How does a nanobody grip a surface where acidic side chains surround a few hydrophobic ones, and where a strand offers backbone hydrogen bonds right beside a helix? That was the problem posed by this site on an acylphosphatase from Campylobacterota. Any polar group that a binder covers gives up water and needs a new partner in return.

Target sequence: MEWYRFIIHGRVQGVFYRKFVSQALMRKQIKGYIQNLPDDTVEVVVEIFDDDFDSVMKILKEGSPLSSIDEITYEIIDDAQFNTDGFEIRY

Starting nanobody (VHH): QVQLVESGGGLVQAGGSLRLSCAASGRGFRNFTVGWFRQAPGKEREIVGAISYNGDSTYYADSVRGRVTISRDYAQNTVYLQMNSLKPEDTAVYYCAAFQRVPLGGFGGTSDVDYWGQGTQVTVSS

Modelled complex:
């Protein structure tokens, strides 16, 4: 398992992106969080197996009905600041 | 911390074939998009082709379309470039490159690459 940090670029704030993505990730019982960033991007941090990456990426690309995605960047991180089970929306 | 090592380069006559390999080490490589670039003497590094992290999409530059194939072996963390019908114009140093991004447009130039290999020389004699 690894902590993956995704940054989603596009029209992703003010379009219910966090709501739709969090619901999909919660249905898969994925641990992590989602948060709007000040630069108009969305951050998603999840603890997943490498084999789960494609299913998460598909959720992130689908987003919400009103969102549009230009690019998703990602990295494996070693120091995720997350200490609860489940998935949360951070404001 | 991804390391990329290319191999399989060498001298080949025009019309011949070569298969280049890119062996990778590091966490998460199976989830990177991998590209092949080349740099001929006195020219800028240019894309040859790429394969998406899940293998569903491939891209080939017009200069090599129909003559090259990119494939990957997830178990061995290796990506291959099969080159056929080689021409003297294909003479270059070939580089493996890894991307930690999924653009919904085409692949970018060299500035989008997160990790480079050291390169392998391909020389095509006439």

The structures and outcomes were all computed, not measured, with stronger or weaker binding reflecting how a structure prediction model rated each interface. Numbering runs sequentially along each chain and follows no antibody scheme.

In the starting model, the nanobody's CDR3 ran along the target strand from D70 to Y74. CDR2 lay against the target helix at F53, D54 and M57, and CDR1 reached both helix and strand. Each mutant was built on the best design so far, called the reference, and compared with it.

V102N, in CDR3, weakened predicted binding. The valine had rested against target M57 while its backbone paired with that of target I72. Asparagine is similar in size but polar, so it probably suited this hydrophobic spot less well. The model could not place the mutant reliably, leaving its contacts unknown.

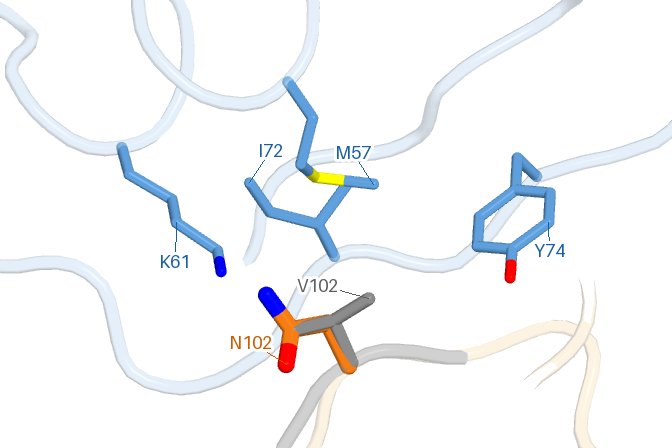
V102N near target M57, K61, I72 and Y74, with the old side chain gray, the new one orange and target residues blue. Only one of the repeated predictions is pictured each time, with dashes for its possible hydrogen bonds; the text follows the consensus of the predictions, so the two can differ.

R27N, in CDR1, also gave weaker predicted binding. The arginine had formed salt bridges with target E2 and D78 and lain against target I76. No dependable pose emerged, but a short, neutral amide would lack both the reach and the charge for that arrangement.

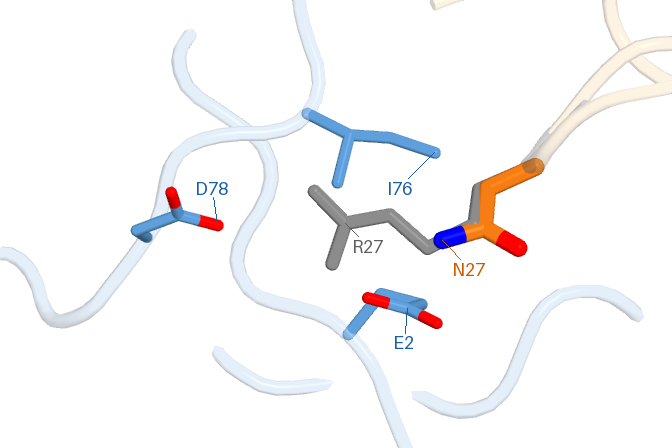
R27N with target E2, I76 and D78.

With N31M in CDR1, predicted binding was weaker. The asparagine had hydrogen-bonded to target Y4 and the backbone of target D50. Methionine replaced those bonds with simple packing, while keeping the contact with target F53 and the backbone bond to target Y74. Binder R30 and F32 also lost their packing. Extra nonpolar contact apparently did not repay the lost hydrogen bonds.

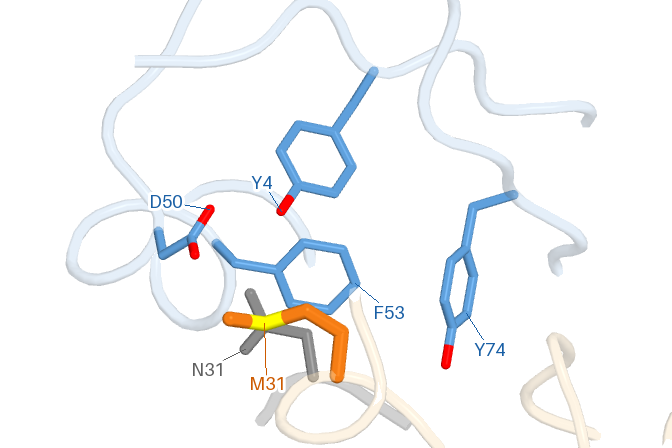
N31M among target Y4, D50, F53 and Y74.

N31F+Q100G made predicted binding much weaker, and the complex could not be modelled with confidence. Phenylalanine removed the amide at binder position 31. Glycine removed a CDR3 glutamine side chain that had lain on target Y74 and hydrogen-bonded to its backbone, and it may also have loosened the loop. The two effects could not be separated.

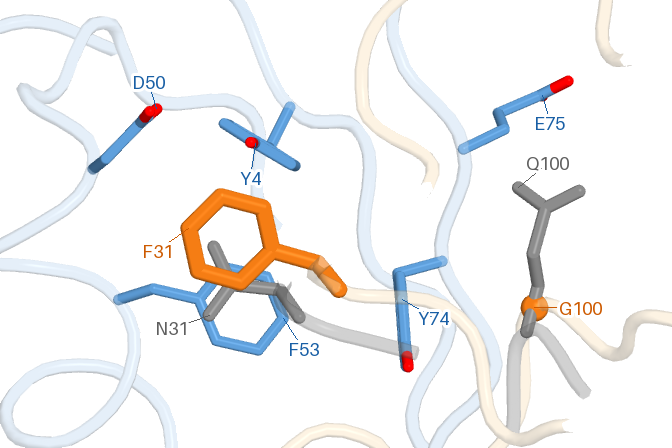
N31F+Q100G with target Y4, D50, F53, Y74 and E75.

Q100I on its own weakened predicted binding. Glutamine had bonded to the backbone of target Y74 through both its main chain and its side chain. Isoleucine cannot supply the side-chain bond, and its branching might have disturbed the other, although the pose was too uncertain to tell.

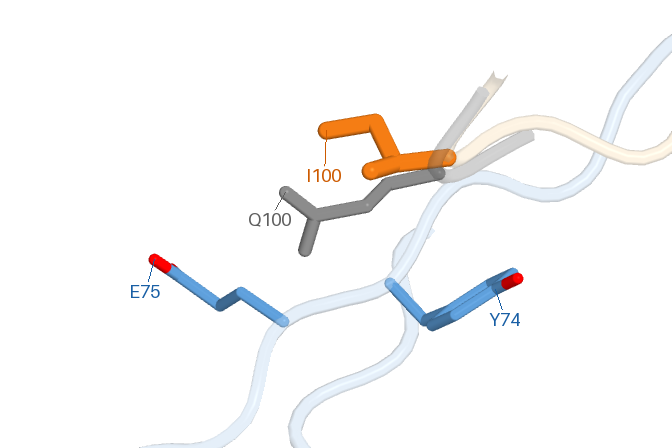
Q100I beside target Y74 and E75.

T33S, in CDR1, strengthened predicted binding and replaced the starting design as the reference. Threonine and serine both only grazed target Y74, so the contacts did not explain the gain. Dropping a methyl group while keeping the hydroxyl may have let the loop settle more comfortably.

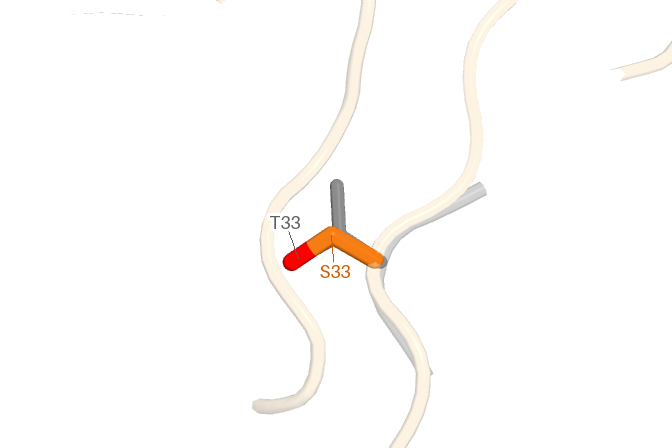
T33S, with no target residue near enough to be drawn.

Predicted binding became much weaker with N31D. Aspartate has nearly the shape of asparagine, but it cannot donate a side-chain hydrogen bond, and it would bring a negative charge close to target D50. Either could have spoiled the original bonds to target Y4 and D50, though there was no trustworthy pose to confirm it.

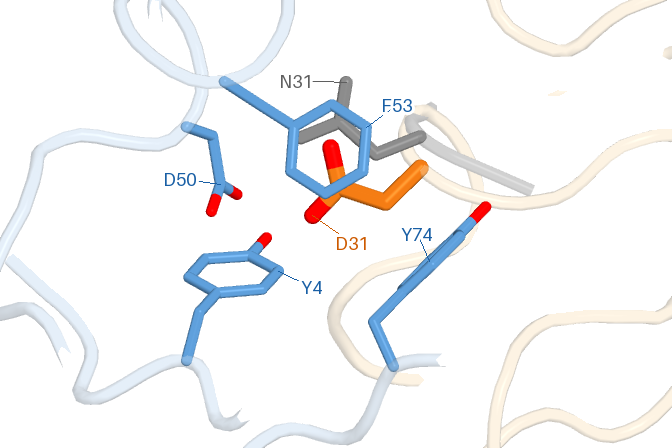
N31D laid onto the earlier design's pose, with target Y4, D50, F53 and Y74.

F107R+G109S, both in CDR3, gave stronger predicted binding, and the pair joined T33S in the reference. Neither old residue had held a steady contact with the target. The new arginine just brushed target E71, and the serine stayed out of contact. Elsewhere, binder V102 gained packing on target I72, while binder F32 and L104 lost packing and binder Q100 lost its side-chain hydrogen bond. Positive charge near an acidic strand was a plausible benefit, but neither change was tested alone.

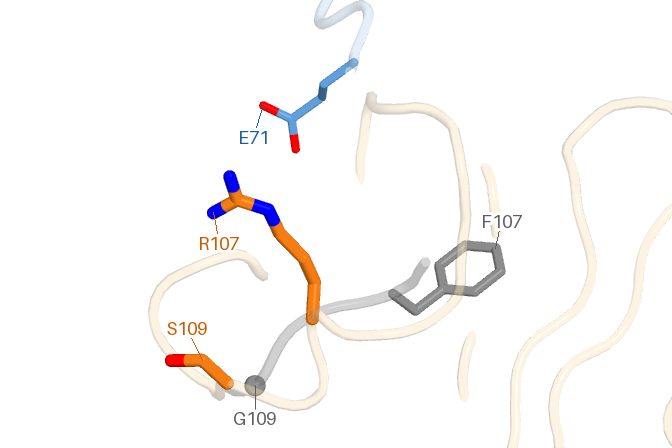
F107R+G109S near target E71, with the old binder laid onto the new pose.

Y53H+Q100M left predicted binding much weaker. In CDR2, binder Y53 had covered target F53, D54 and M57. Histidine kept the hydrogen bond to target D54 but packed only against F53, and neighbouring binder N54 lost its own bond to D54. Methionine at binder position 100 preserved the backbone pairing and packing with target Y74 and also reached target E75. Thinner coverage of the helix could explain the result, but the methionine may have shared the blame.

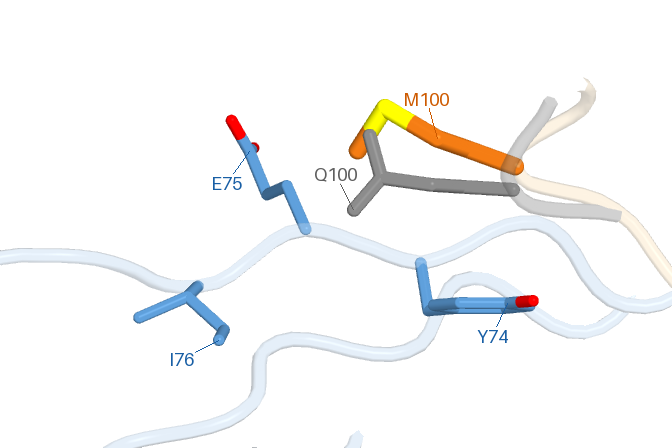
The Q100M change of this pair, with target Y74, E75 and I76.

R101Y, in CDR3, weakened predicted binding sharply. The arginine had made a salt bridge with target E71 and leaned on target T73. The mutant's placement was unreliable, but a rigid, neutral ring would forfeit the charge pair and might fit poorly along the strand.

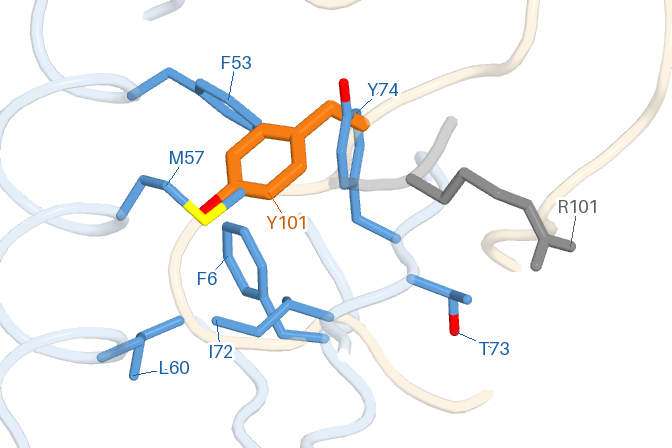
R101Y laid onto the earlier design's pose, with target residues including F53, M57, I72, T73 and Y74.

F32I, in CDR1, made predicted binding much stronger and was carried forward with the earlier gains. Both side chains made only glancing contact with target Y74. Binder Q100, however, recovered its side-chain hydrogen bond to the Y74 backbone, while binder R30 stopped packing on target D50. The smaller residue may have given the glutamine room, though the direct contacts did not account for so large a gain.

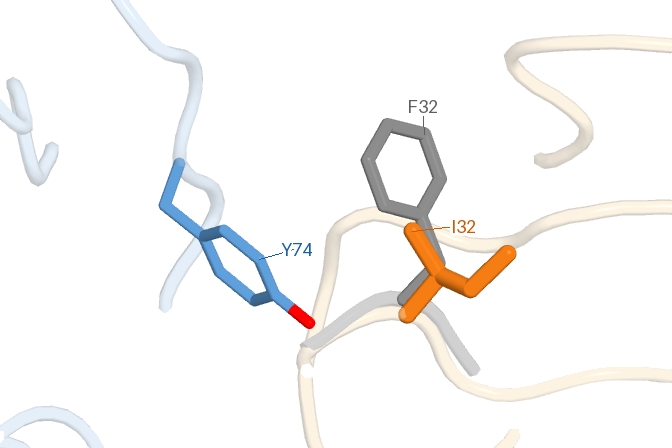
F32I beside target Y74.

N31Y produced much weaker predicted binding than this new reference. Tyrosine still bonded to the backbone of target D50 and packed on target F53, and binder R30 even gained a salt bridge to D50. The hydrogen bond to target Y4 was gone, however. As with the other replacements here, this suggested a site fitted to a small, neutral amide.

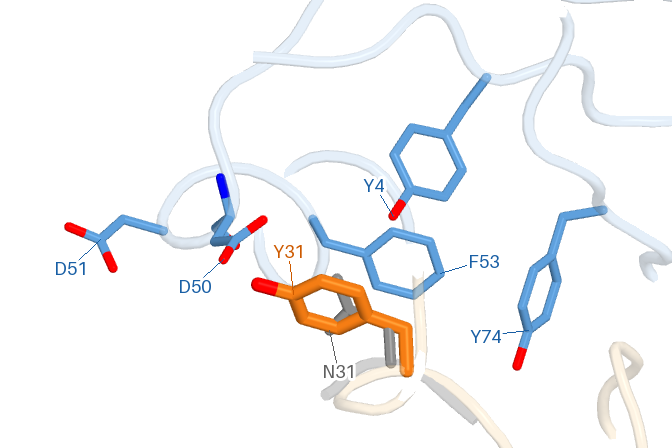
N31Y among target Y4, D50, D51, F53 and Y74.

For F99Y+P103A in CDR3, predicted binding came out weaker. Binder position 99 only skimmed target Y74 with either ring. Proline had lightly touched target D70 and E71, whereas alanine packed on E71, and binder V102 lost its packing on target I72. Freeing the backbone from proline's restraint might have shifted the valine, but the added tyrosine hydroxyl could not be ruled out.

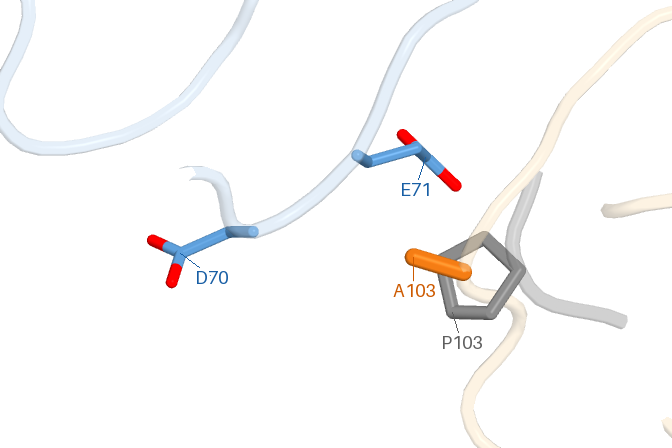
The P103A change of this pair, with target D70 and E71.

R27W weakened predicted binding greatly. Tryptophan spread across target Y4, Y74 and I76, but the salt bridges to target E2 and D78 disappeared, and binder N31 lost its bond to the backbone of target D50. A broad aromatic contact seemed a poor substitute for charge pairing in this acidic corner.

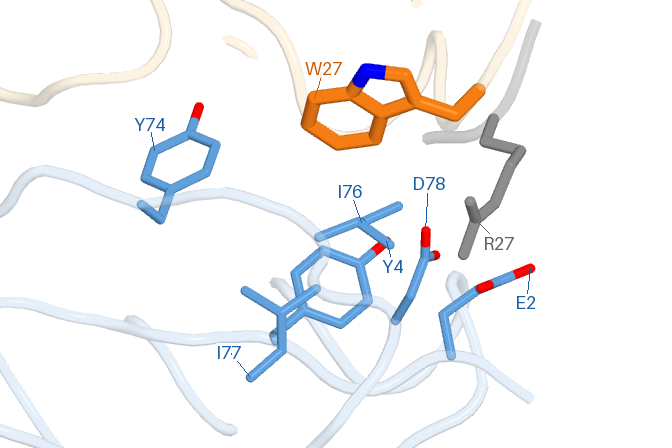
R27W with target E2, Y4, Y74, I76 and D78.

P103D led to weaker predicted binding. Where proline had made little contact, aspartate put a negative charge close to target E71, and binder V102 again came away from target I72. Both repulsion and a less constrained loop were likely contributors.

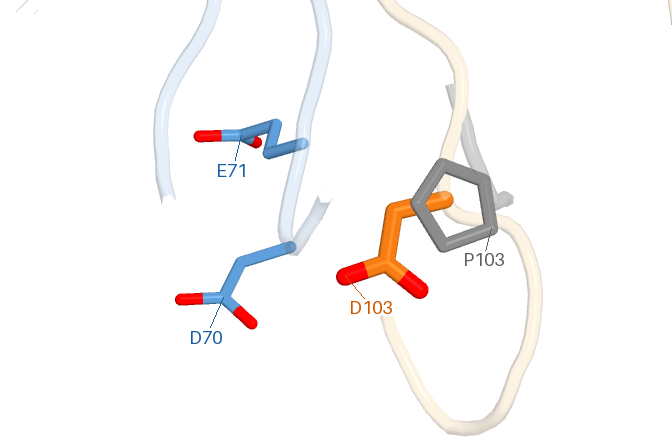
P103D next to target D70 and E71.

Predicted binding was weaker with P103N too. Asparagine made only faint contact with target K61, I69, D70 and E71, and no clear contact was lost. Since a neutral residue also fell short, repulsion could not be the whole story at this position. Proline's value probably lay in shaping CDR3.

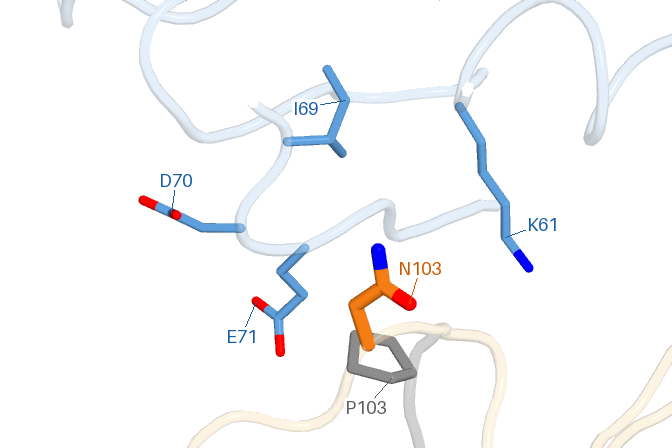
P103N with target K61, I69, D70 and E71.

Q100R+P103S resulted in much weaker predicted binding. Arginine kept the main-chain pairing with target Y74 and packed on target Y74 and E75, but lacked glutamine's side-chain bond. Serine hydrogen-bonded to target E71, which also picked up contacts from binder R101 and V102. These additions apparently failed to offset losing the glutamine, the proline or both, a reminder that a busier interface need not be a better one.

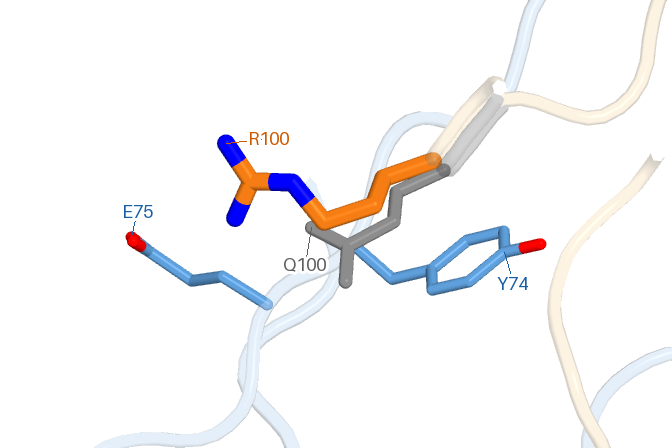
The Q100R change of this pair, with target Y74 and E75.

R101N weakened predicted binding. Asparagine still lay against target T73, and it packed on and hydrogen-bonded to target E71, but the salt bridge was lost. The setback was smaller than tyrosine's had been against an earlier reference, which would fit a neutral hydrogen bond partly replacing a charge pair.

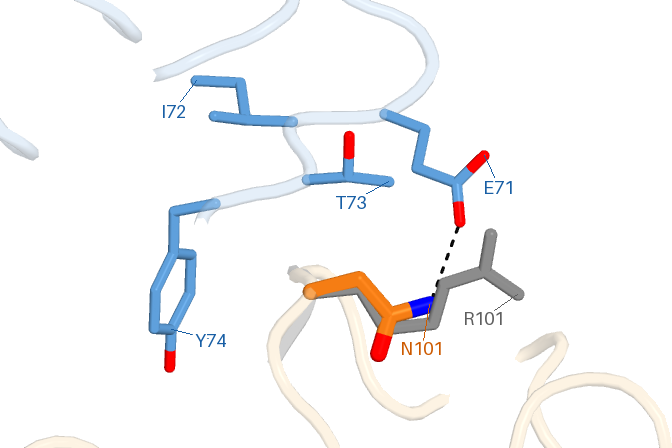
R101N along target E71, I72, T73 and Y74.

With R27G, predicted binding was much weaker. Glycine made no lasting contact, leaving target E2, D78 and I76 without their arginine partner. Since a polar, an aromatic and a minimal residue had all done worse here, the position appeared to need length and positive charge together.

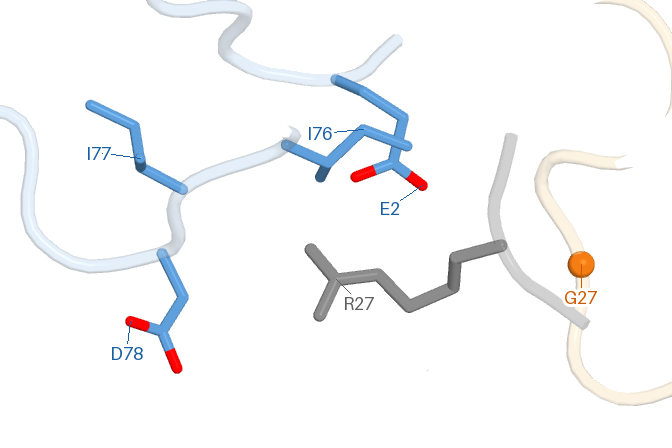
R27G with target E2, I76, I77 and D78.

The best design overall was F32I+T33S+F107R+G109S, with much stronger predicted binding than the start and a confidently modelled interface.

Final sequence: QVQLVESGGGLVQAGGSLRLSCAASGRGFRNISVGWFRQAPGKEREIVGAISYNGDSTYYADSVRGRVTISRDYAQNTVYLQMNSLKPEDTAVYYCAAFQRVPLGGRGSTSDVDYWGQGTQVTVSS

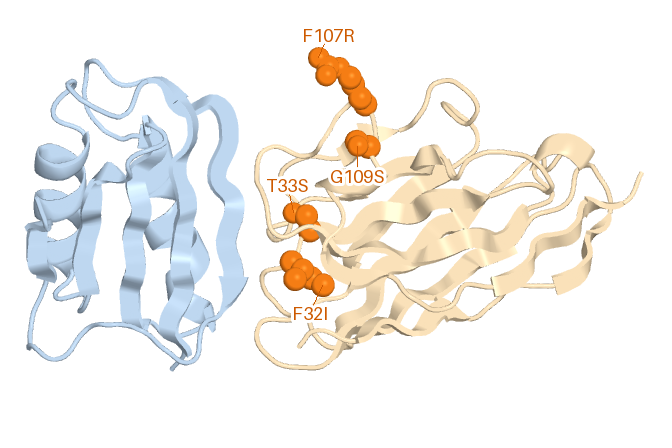
The final complex, with the target pale blue, the binder pale orange and the side chains that differ from the start as orange spheres.

For this target, the predictions favored long, positive binder side chains facing the acidic ones: R27 at target E2 and D78, and R101 at target E71. They favored neutral amides for specific hydrogen bonds, with binder N31 serving target Y4 and the D50 backbone, and binder Q100 serving the target Y74 backbone. Binder V102 supplied a compact hydrophobic group against target M57, K61 and I72, and together with Q100 it paired its main chain with the target strand. On the helix, binder Y53 gave broad aromatic cover and joined binder N54 in bonding to target D54, though neither position was tested alone.

The predicted gains came from the margins of that interface: smaller residues at binder positions 32 and 33, and the R107 and S109 pair. Proline was preferred at binder position 103 despite hardly touching the target. The predictions argued against placing acidic residues near target D50 or E71, giving up either salt-bridging arginine, making binder position 102 polar, or trading a well-placed amide for a bulkier or greasier side chain.